Side chains at the interface of a minibinder and a hemerythrin domain

The starting design was a 70-residue minibinder that laid two helices against a largely helical target, a hemerythrin domain-containing protein from Oxalobacteraceae. All structures and binding changes described here came from computation, with nothing measured.

Target sequence: MDSITNYLGSAHSHCDDRFVEAENAVLDGLWDKGARFFQEFTAMVEQHFAMEEKILFPAIEAATGNASGPTEIMRNEHEQMRRIVAMLVETIAKRDKAAFLGQCETFNIMVQQHNIKEESILYPMADRILGARAGATISAMHHFEETARS

Starting binder sequence: ENRERDFEDRFRRFMIKILRSFAKEFIEWLRKLLKRNNSNDDDNDDGESDDEEERDFEELLEALEEWLRQ

A model of the two together, with the target as the first chain:
């Protein structure tokens, strides 16, 4: 257990890898494989959003006494990304290659902006804001992942 | 190729602009927190905890402002 930055940044890499695998499968015309990879991606990214929304963001909001700051921005971006993921689910089910890949380009740009804000600013600031309490927050997130996957 | 480098440079600059905008919003939020804490007169007796928290927020603010100057 190092830091919030390391713990959650690793999760971003895993989500990104799964998304690329789905995108590549669709690019290659492998629709069943693409759909399976994409379903795995949607499960991973939703677990990541939920973990932040239920554990990380509340810890920051409680420590600062304010829910109207950077965590509200991230919550709103999660909702925007959920809407794009829903569209990707629809286009992959229709096997509409051009629409799916075009929406992947939009999602890739949005997620890169979202992740770099978290990795470069929010997560390091959370480590500082929480201080000694960061370890308990990481343990809670780890427990969340274990119980959700089981 | 020069086109790939030009695209990477423009994309990197765009991402830096996004980060700087978010950092400025974060700084404004920290300043509001510090202003609210400074308005609490009755917590001077519990000042050790408030002083440590205020110092932590001030250090965060200074680090972000330094990052923005680069």
């Amino acid at each position: 257990m190092d830091s919030i930055t390391n713990y959650l940044g690793s999760a971003h890499s895993h989500c990104d890898d799964r998304f690329v695998e789905a995108e590549n499968a669709v690019l290659d015309g492998l629709w069943d494989k693409g759909a399976r990879f994409f379903q795995e991606f949607t499960a991973m990214v939703e677990q990541h959003f939920a973990m932040e929304e239920k554990i990380l963001f509340p810890a920051i909001e409680a420590a600062t006494g304010n829910a109207s700051g950077p965590t509200e921005i991230m919550r709103n971006e999660h909702e925007q990304m959920r809407r794009i993921v829903a569209m990707l689910v629809e286009t992959i089910a229709k096997r509409d290659k051009a629409a799916f890949l075009g929406q992947c380009e939009t999602f890739n740009i949005m997620v890169q902006q979202h992740n770099i804000k978290e990795e470069s600013i929010l997560y390091p600031m959370a480590d500082r804001i929480l201080g000694a309490r960061a370890g308990a927050t990481i343990s809670a997130m780890h427990h969340f992942e274990e119980t959700a996957r089981s | 190729e020069n086109r790939e480098r030009d695209f990477e440079d423009r994309f990197r600059r765009f991402m830096i602009k996004i980060l700087r905008s978010f950092a400025k919003e974060f700084i404004e939020w920290l300043r509001k927190l510090l202003k609210r804490n400074n308005s609490n007169d009755d917590d001077n007796d519990d000042g050790e905890s408030d002083d440590e928290e205020e110092r932590d927020f001030e250090e965060l603010l200074e680090a972000l402002e330094e990052w923005l100057r680069q």

The binder's first helix made most of the contacts. Its F11, F14, M15, I18 and L19 lay along the target stretch from Q112 to I121. Binder F22 and F26 both met target P70 and I121, while binder W29 and L33 reached target T64. From the second helix, L60 rested against target M125, R128 and I129, and L64 against M125. Each round mutated the best design so far, called the parent, and was compared with it.

In round 1, L60E was predicted to impair binding. The leucine had lain against target M125, R128 and I129, and the variant could not be placed reliably. Although glutamate can pair with arginine, a charge was probably a poor exchange for leucine beside the greasy methionine and isoleucine.

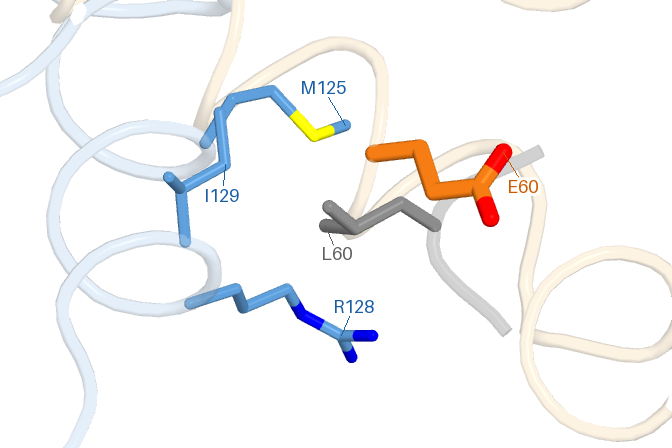
L60E laid onto the parent's pose, with the old side chain in gray, the new one in orange, and target M125, R128 and I129 in blue. In every panel, a dashed line is a polar contact in that particular model; a bond that most other predictions lack is treated as absent in the text.

Round 2, F11Y+L60I+L64I, underperformed in silico. Binder F11 had contacted target Q112, and both leucines had met M125, but the variant's position was uncertain. Isoleucine branches close to the backbone and suits helices less well than leucine, which may have mattered, though the three mutations could not be judged separately.

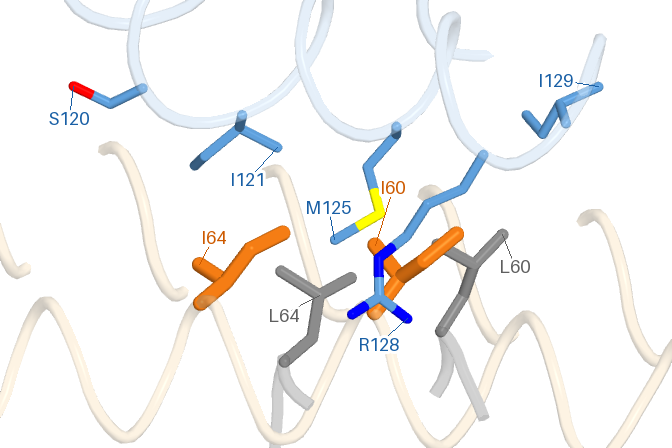
L60I and L64I laid onto the parent's pose, with target S120, I121, M125, R128 and I129.

Round 3 brought F14Q+I18V+A63E, and the predicted effect was positive. Binder Q14 only grazed target Q113, where the phenylalanine had made fuller contact, and the smaller V18 still reached Q113 and K117. On the second helix, A63 had scarcely reached target R128, whereas the longer, negative E63 formed a salt bridge with it. That charge pair was a plausible source of the gain, but it was not tested alone. This variant became the parent.

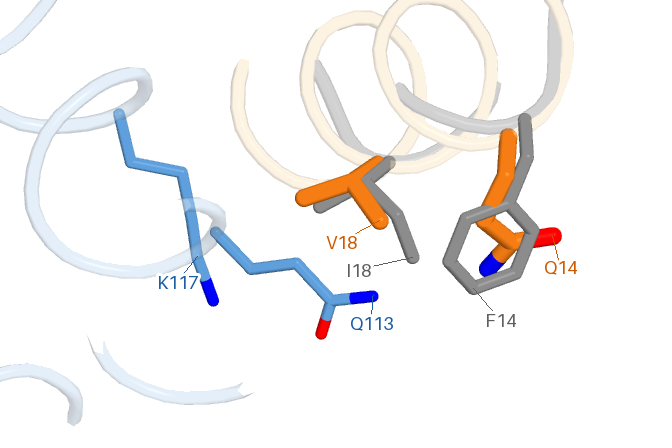
I18V and F14Q beside target Q113 and K117.

In round 4, V18N+A23E+E25Q was predicted to bind far worse. In the parent, V18 had met target Q113 and K117, A23 had brushed I121, and E25 had leaned on I73. No dependable binding arrangement emerged for the variant. Replacing two small nonpolar residues with polar ones may have made that face of the helix costly to bury.

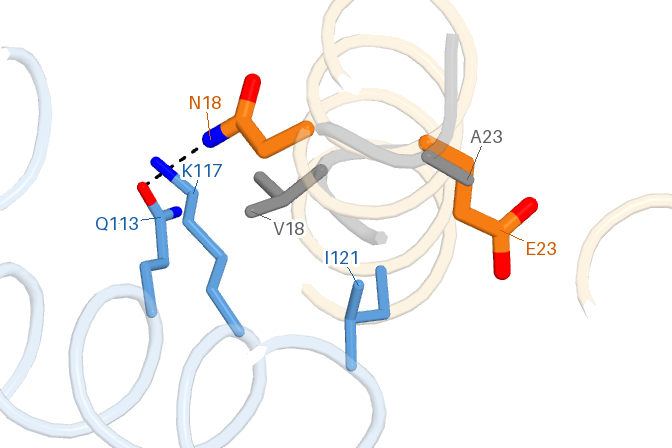
V18N and A23E with target Q113, K117 and I121.

Round 5, F11R, left predicted binding about the same. The phenylalanine's contact with target Q112 gave way to glancing contacts between the arginine and target I109 and Q112. Tolerance of so different a side chain suggested that the ring contributed little. The parent was kept.

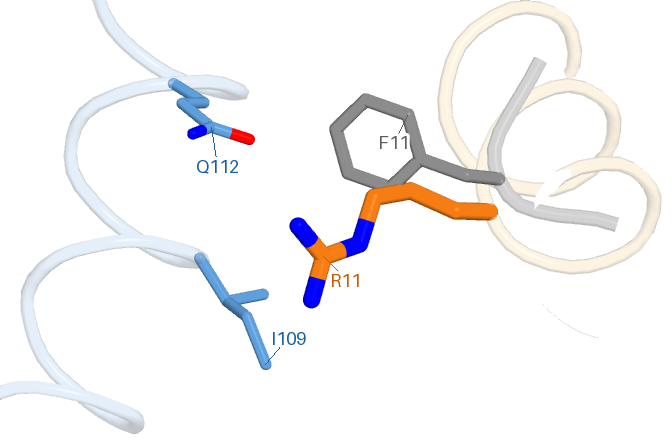
F11R near target I109 and Q112.

Round 6 made L60E in the round 3 parent, and the predicted effect was strongly negative. The leucine had been lying against target M125 and R128, and again the variant lacked a trustworthy pose. The same single mutation had now hurt in two backgrounds, which argued for a nonpolar residue here.

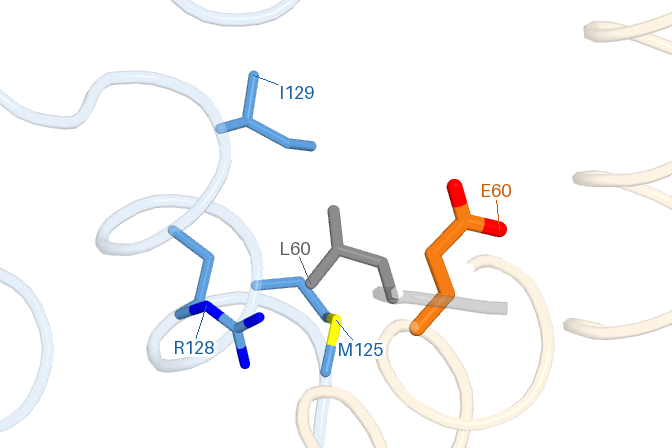
L60E laid onto the parent's pose, with target M125, R128 and I129.

With F11L+F26Y+E59R, round 7 underperformed by a wide margin in silico. Binder F11 had touched target Q112, F26 had sat among P70, I121, L122 and M125, and E59 had been just within reach of R128. The variant's placement was unresolved. Tyrosine could have pushed a hydroxyl into a nonpolar patch, and R59 could have repelled target R128, but neither explanation was isolated.

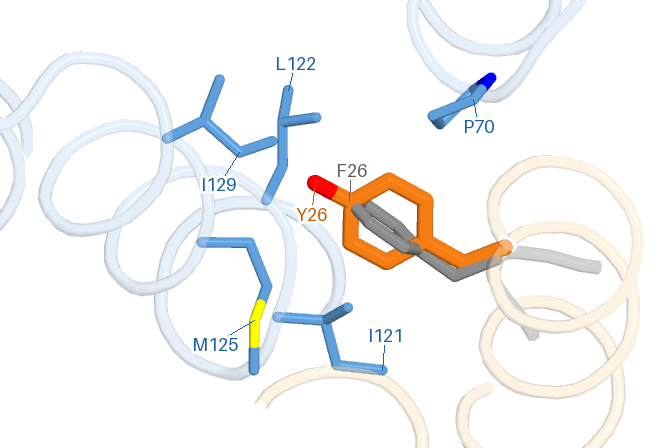
F26Y among target P70, I121, L122, M125 and I129.

In round 8, D56L was predicted to improve binding greatly. The aspartate, on the second helix, had made no lasting contact, and the leucine lightly touched target R128 and I129. Elsewhere, binder E59 gained a salt bridge with R128, while binder W29 lost its packing against target N66. The leucine's own contacts seemed too light to explain so large a gain. Leucine favors a helix much more than aspartate does, so it may also have steadied the segment facing R128. The variant became the new parent.

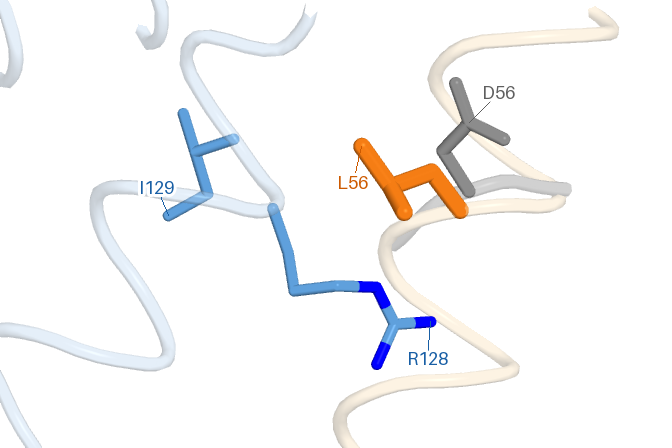
D56L beside target R128 and I129.

Round 9, R36E, made no clear difference to predicted binding. The arginine had hydrogen-bonded to the backbone of target T64 and G65, whereas the glutamate merely skimmed N66. These bonds at the rim apparently added little, perhaps because water could replace them.

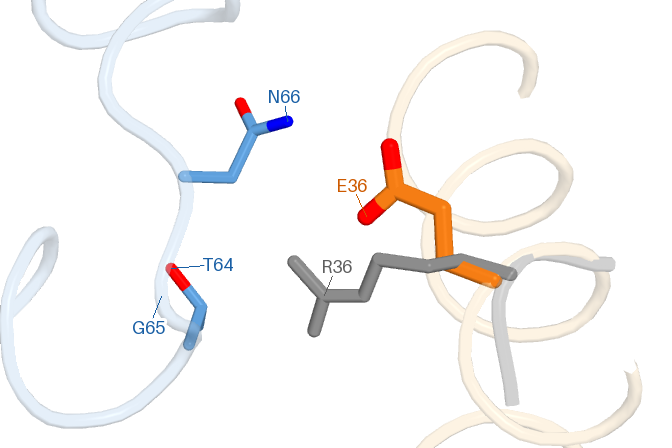
R36E near target T64, G65 and N66.

In round 10, F22N+A23I+L64M was predicted to impair binding severely. The binder moved to a different pose. F22 had been surrounded by target P70, I73, M74, K117, I121 and L122, but N22 met only I73 and E77, hydrogen-bonding to the latter. Position 23 shifted from target I121 to Q113, and position 64 left M125 for a faint contact with K117. Losing the large ring likely removed an anchor, although the other mutations may have contributed.

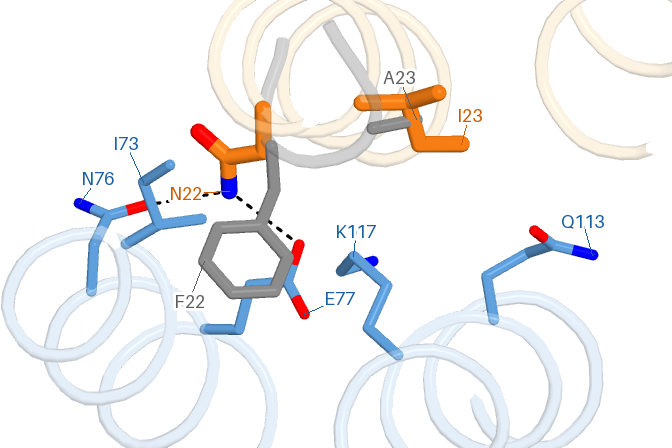
F22N and A23I, with the old binder laid onto the new pose, near target I73, N76, E77, Q113 and K117.

Round 11 combined V18I+L19E+F22M and was predicted to bind much worse. Binder I18 added a contact with target I116. E19 hydrogen-bonded to target S120 but lost the leucine's contact with I121, and M22 lacked the ring's contacts with I73 and L122. Binder W67 picked up target I121, while M15 lost I116 and R36 lost its bond to the T64 backbone. The new contacts probably could not repay thinner packing and a charge beside nonpolar residues.

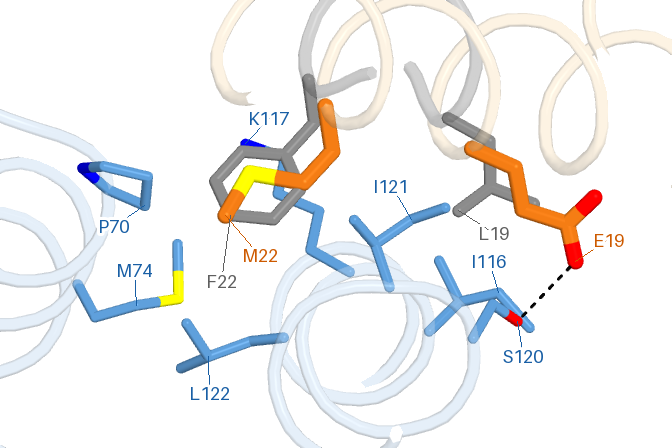
F22M and L19E with target P70, M74, I116, K117, S120, I121 and L122.

For round 12, E1N+F11R+R36M, the predicted effect was neutral. Binder position 1 stayed clear of the target. R11 hydrogen-bonded to target Q112, which F11 had only brushed in this parent, while M36 traded the arginine's backbone bonds for slight contact with G65 and N66. Rearranging these peripheral contacts brought no net benefit.

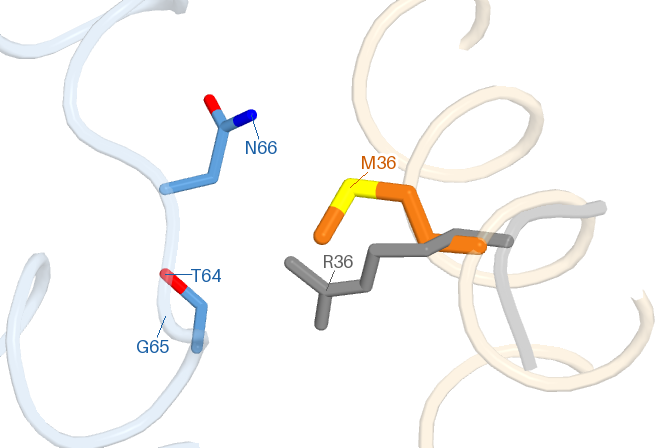
R36M near target T64, G65 and N66.

Round 13 tested F11R alone in the round 8 parent, and predicted binding held level. This time the arginine had no stable partner in place of the ring's faint contact with target Q112. The hydrogen bond seen in round 12 was therefore not a dependable feature.

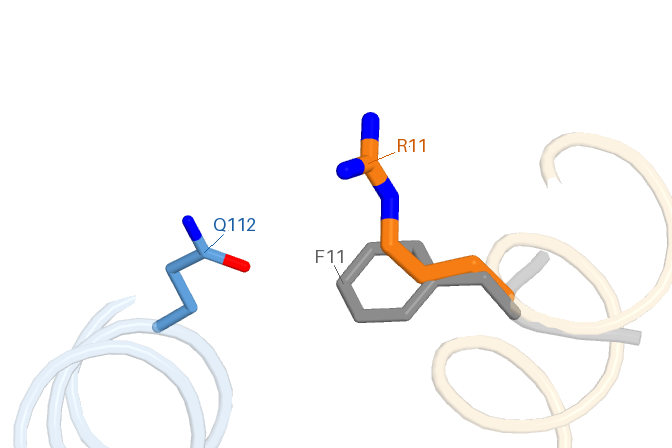
F11R with target Q112.

Round 14, F22Y+L33I+L56H, had a negative predicted effect. Binder Y22 kept all the phenylalanine's partners and added a hydrogen bond to the backbone of target P70. I33 held target T64 but lost N66. H56 lay against target R128 and bonded to its backbone, giving up the leucine's light contact with I129. Binder L19, F26 and W29 gained contacts with target K117, I129 and I60 respectively, but the salt bridge from E59 to R128 disappeared. That loss, or the cost of burying polar groups, may have outweighed the additions.

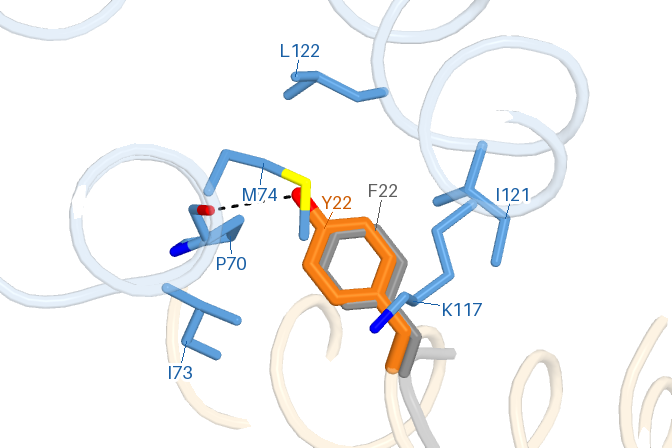
F22Y among target P70, I73, M74, K117, I121 and L122.

In round 15, R3Y performed on a par with the parent in silico. Neither side chain at this early position in the first helix engaged the target, so the aromatic ring had no partner to offer it an advantage.

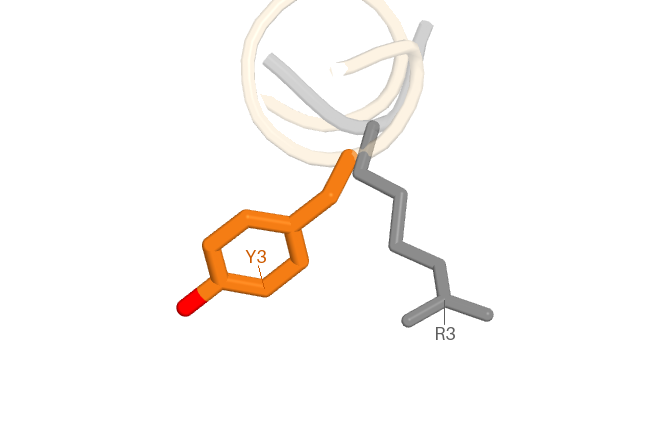
R3Y, with no target residue close enough to be drawn.

Predicted binding was essentially unchanged by N2K+R3Y+N37S in round 16. These positions, near the two ends of the first helix, made no persistent target contact before or after mutation.

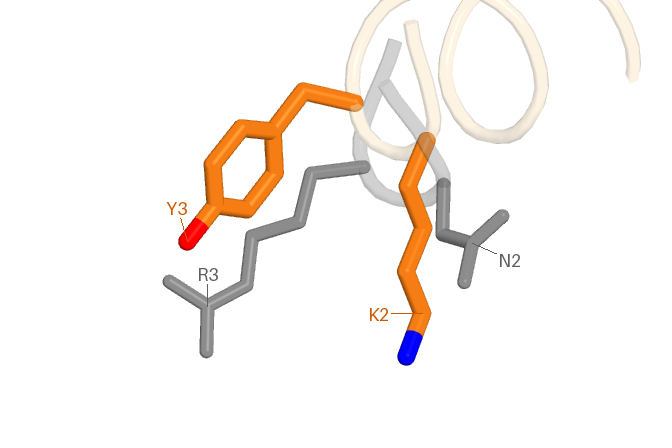
N2K and R3Y, with no target residue close enough to be drawn.

Round 17, E25Q, was predicted to bind about as well as the parent. Both side chains leaned on target I73, presumably through the carbon atoms they share, so the charge appeared dispensable. This also pointed toward V18N or A23E as the likelier trouble in round 4.

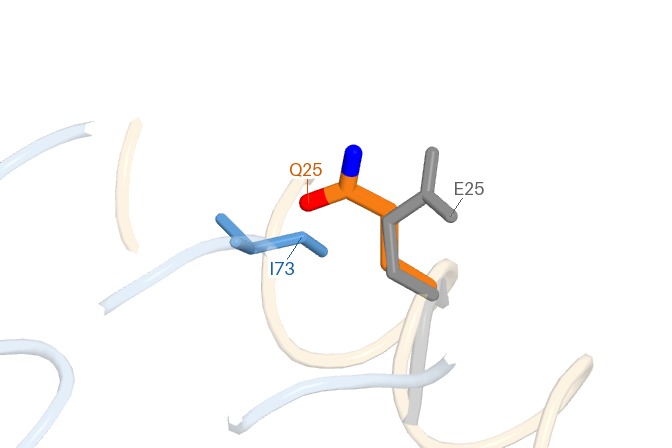
E25Q beside target I73.

In round 18, E1N+R3Y+D51R neither improved nor impaired predicted binding. None of these binder positions held a contact with the target in either design, which probably explained why even the charge reversal at 51 was tolerated.

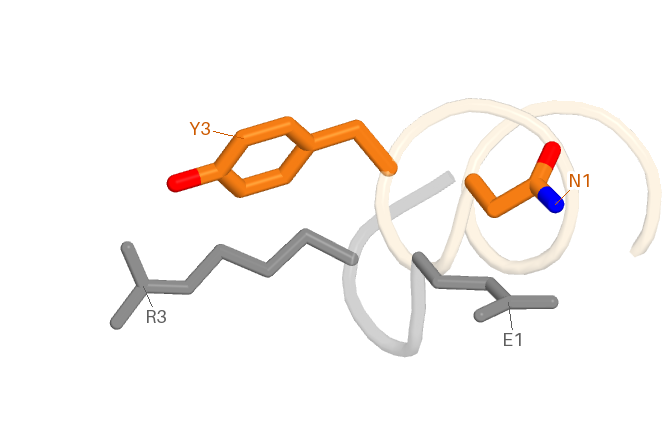
E1N and R3Y, with no target residue close enough to be drawn.

Round 19, E25L, matched the parent in silico. The leucine kept the glutamate's contact with target I73 and added P70, but binder F22 lost its own contact with I73. The extra nonpolar surface may simply have redistributed the packing.

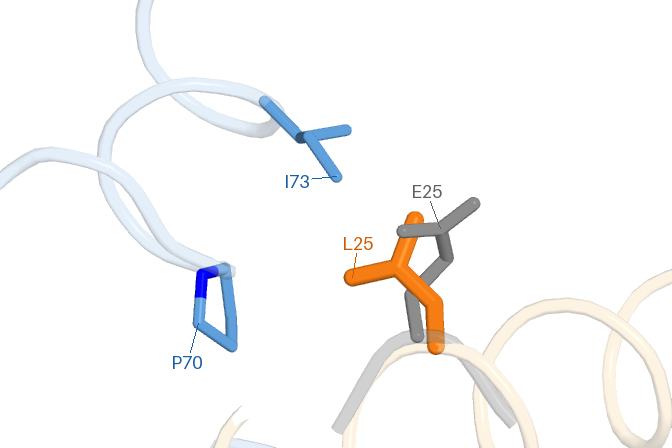
E25L beside target P70 and I73.

The best design overall was the round 8 variant, carrying F14Q+I18V+D56L+A63E. It was predicted to bind far better than the starting design, and its interface was modelled with confidence.

Final binder sequence: ENRERDFEDRFRRQMIKVLRSFAKEFIEWLRKLLKRNNSNDDDNDDGESDDEEERLFEELLEELEEWLRQ

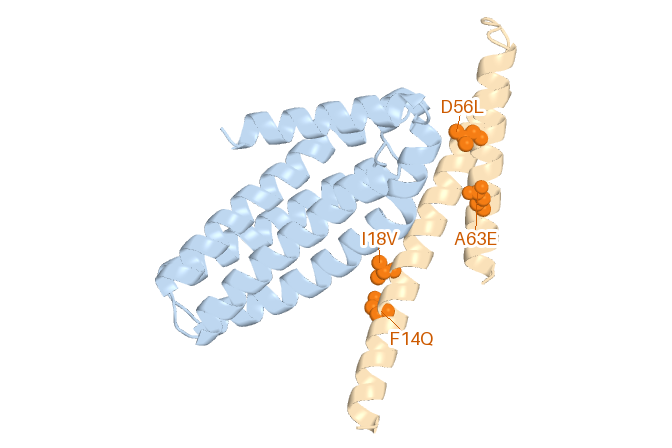
The whole final complex, with the target in pale blue, the binder in pale orange, and side chains that differ from the start as orange spheres.

For this target, the predictions favored a nonpolar core. Binder L19, F22 and F26 covered the surface around target P70, I116, I121 and L122, flanked by M15 and V18 on one side and W29 and L33 on the other. Binder L60 and L64 covered target M125. The clearest evidence supported leucine at 60, where glutamate should be avoided. Variants with polar replacements at 18 or 19, or without phenylalanine at 22 or 26, also fared worse, though each carried other mutations.

Around target R128, the predictions favored leucine over aspartate at binder position 56, with glutamates at 59 and 63 supplying salt bridges. Acidic side chains thus suited positions flanking L60, but not its own place against M125. Positions 11, 25 and 36 accepted varied chemistry without predicted gain, as did the noncontacting positions 1, 2, 3, 37 and 51. The favored binder kept its core leucines and phenylalanines, paired charges at the edge, and avoided trading nonpolar packing for extra hydrogen bonds.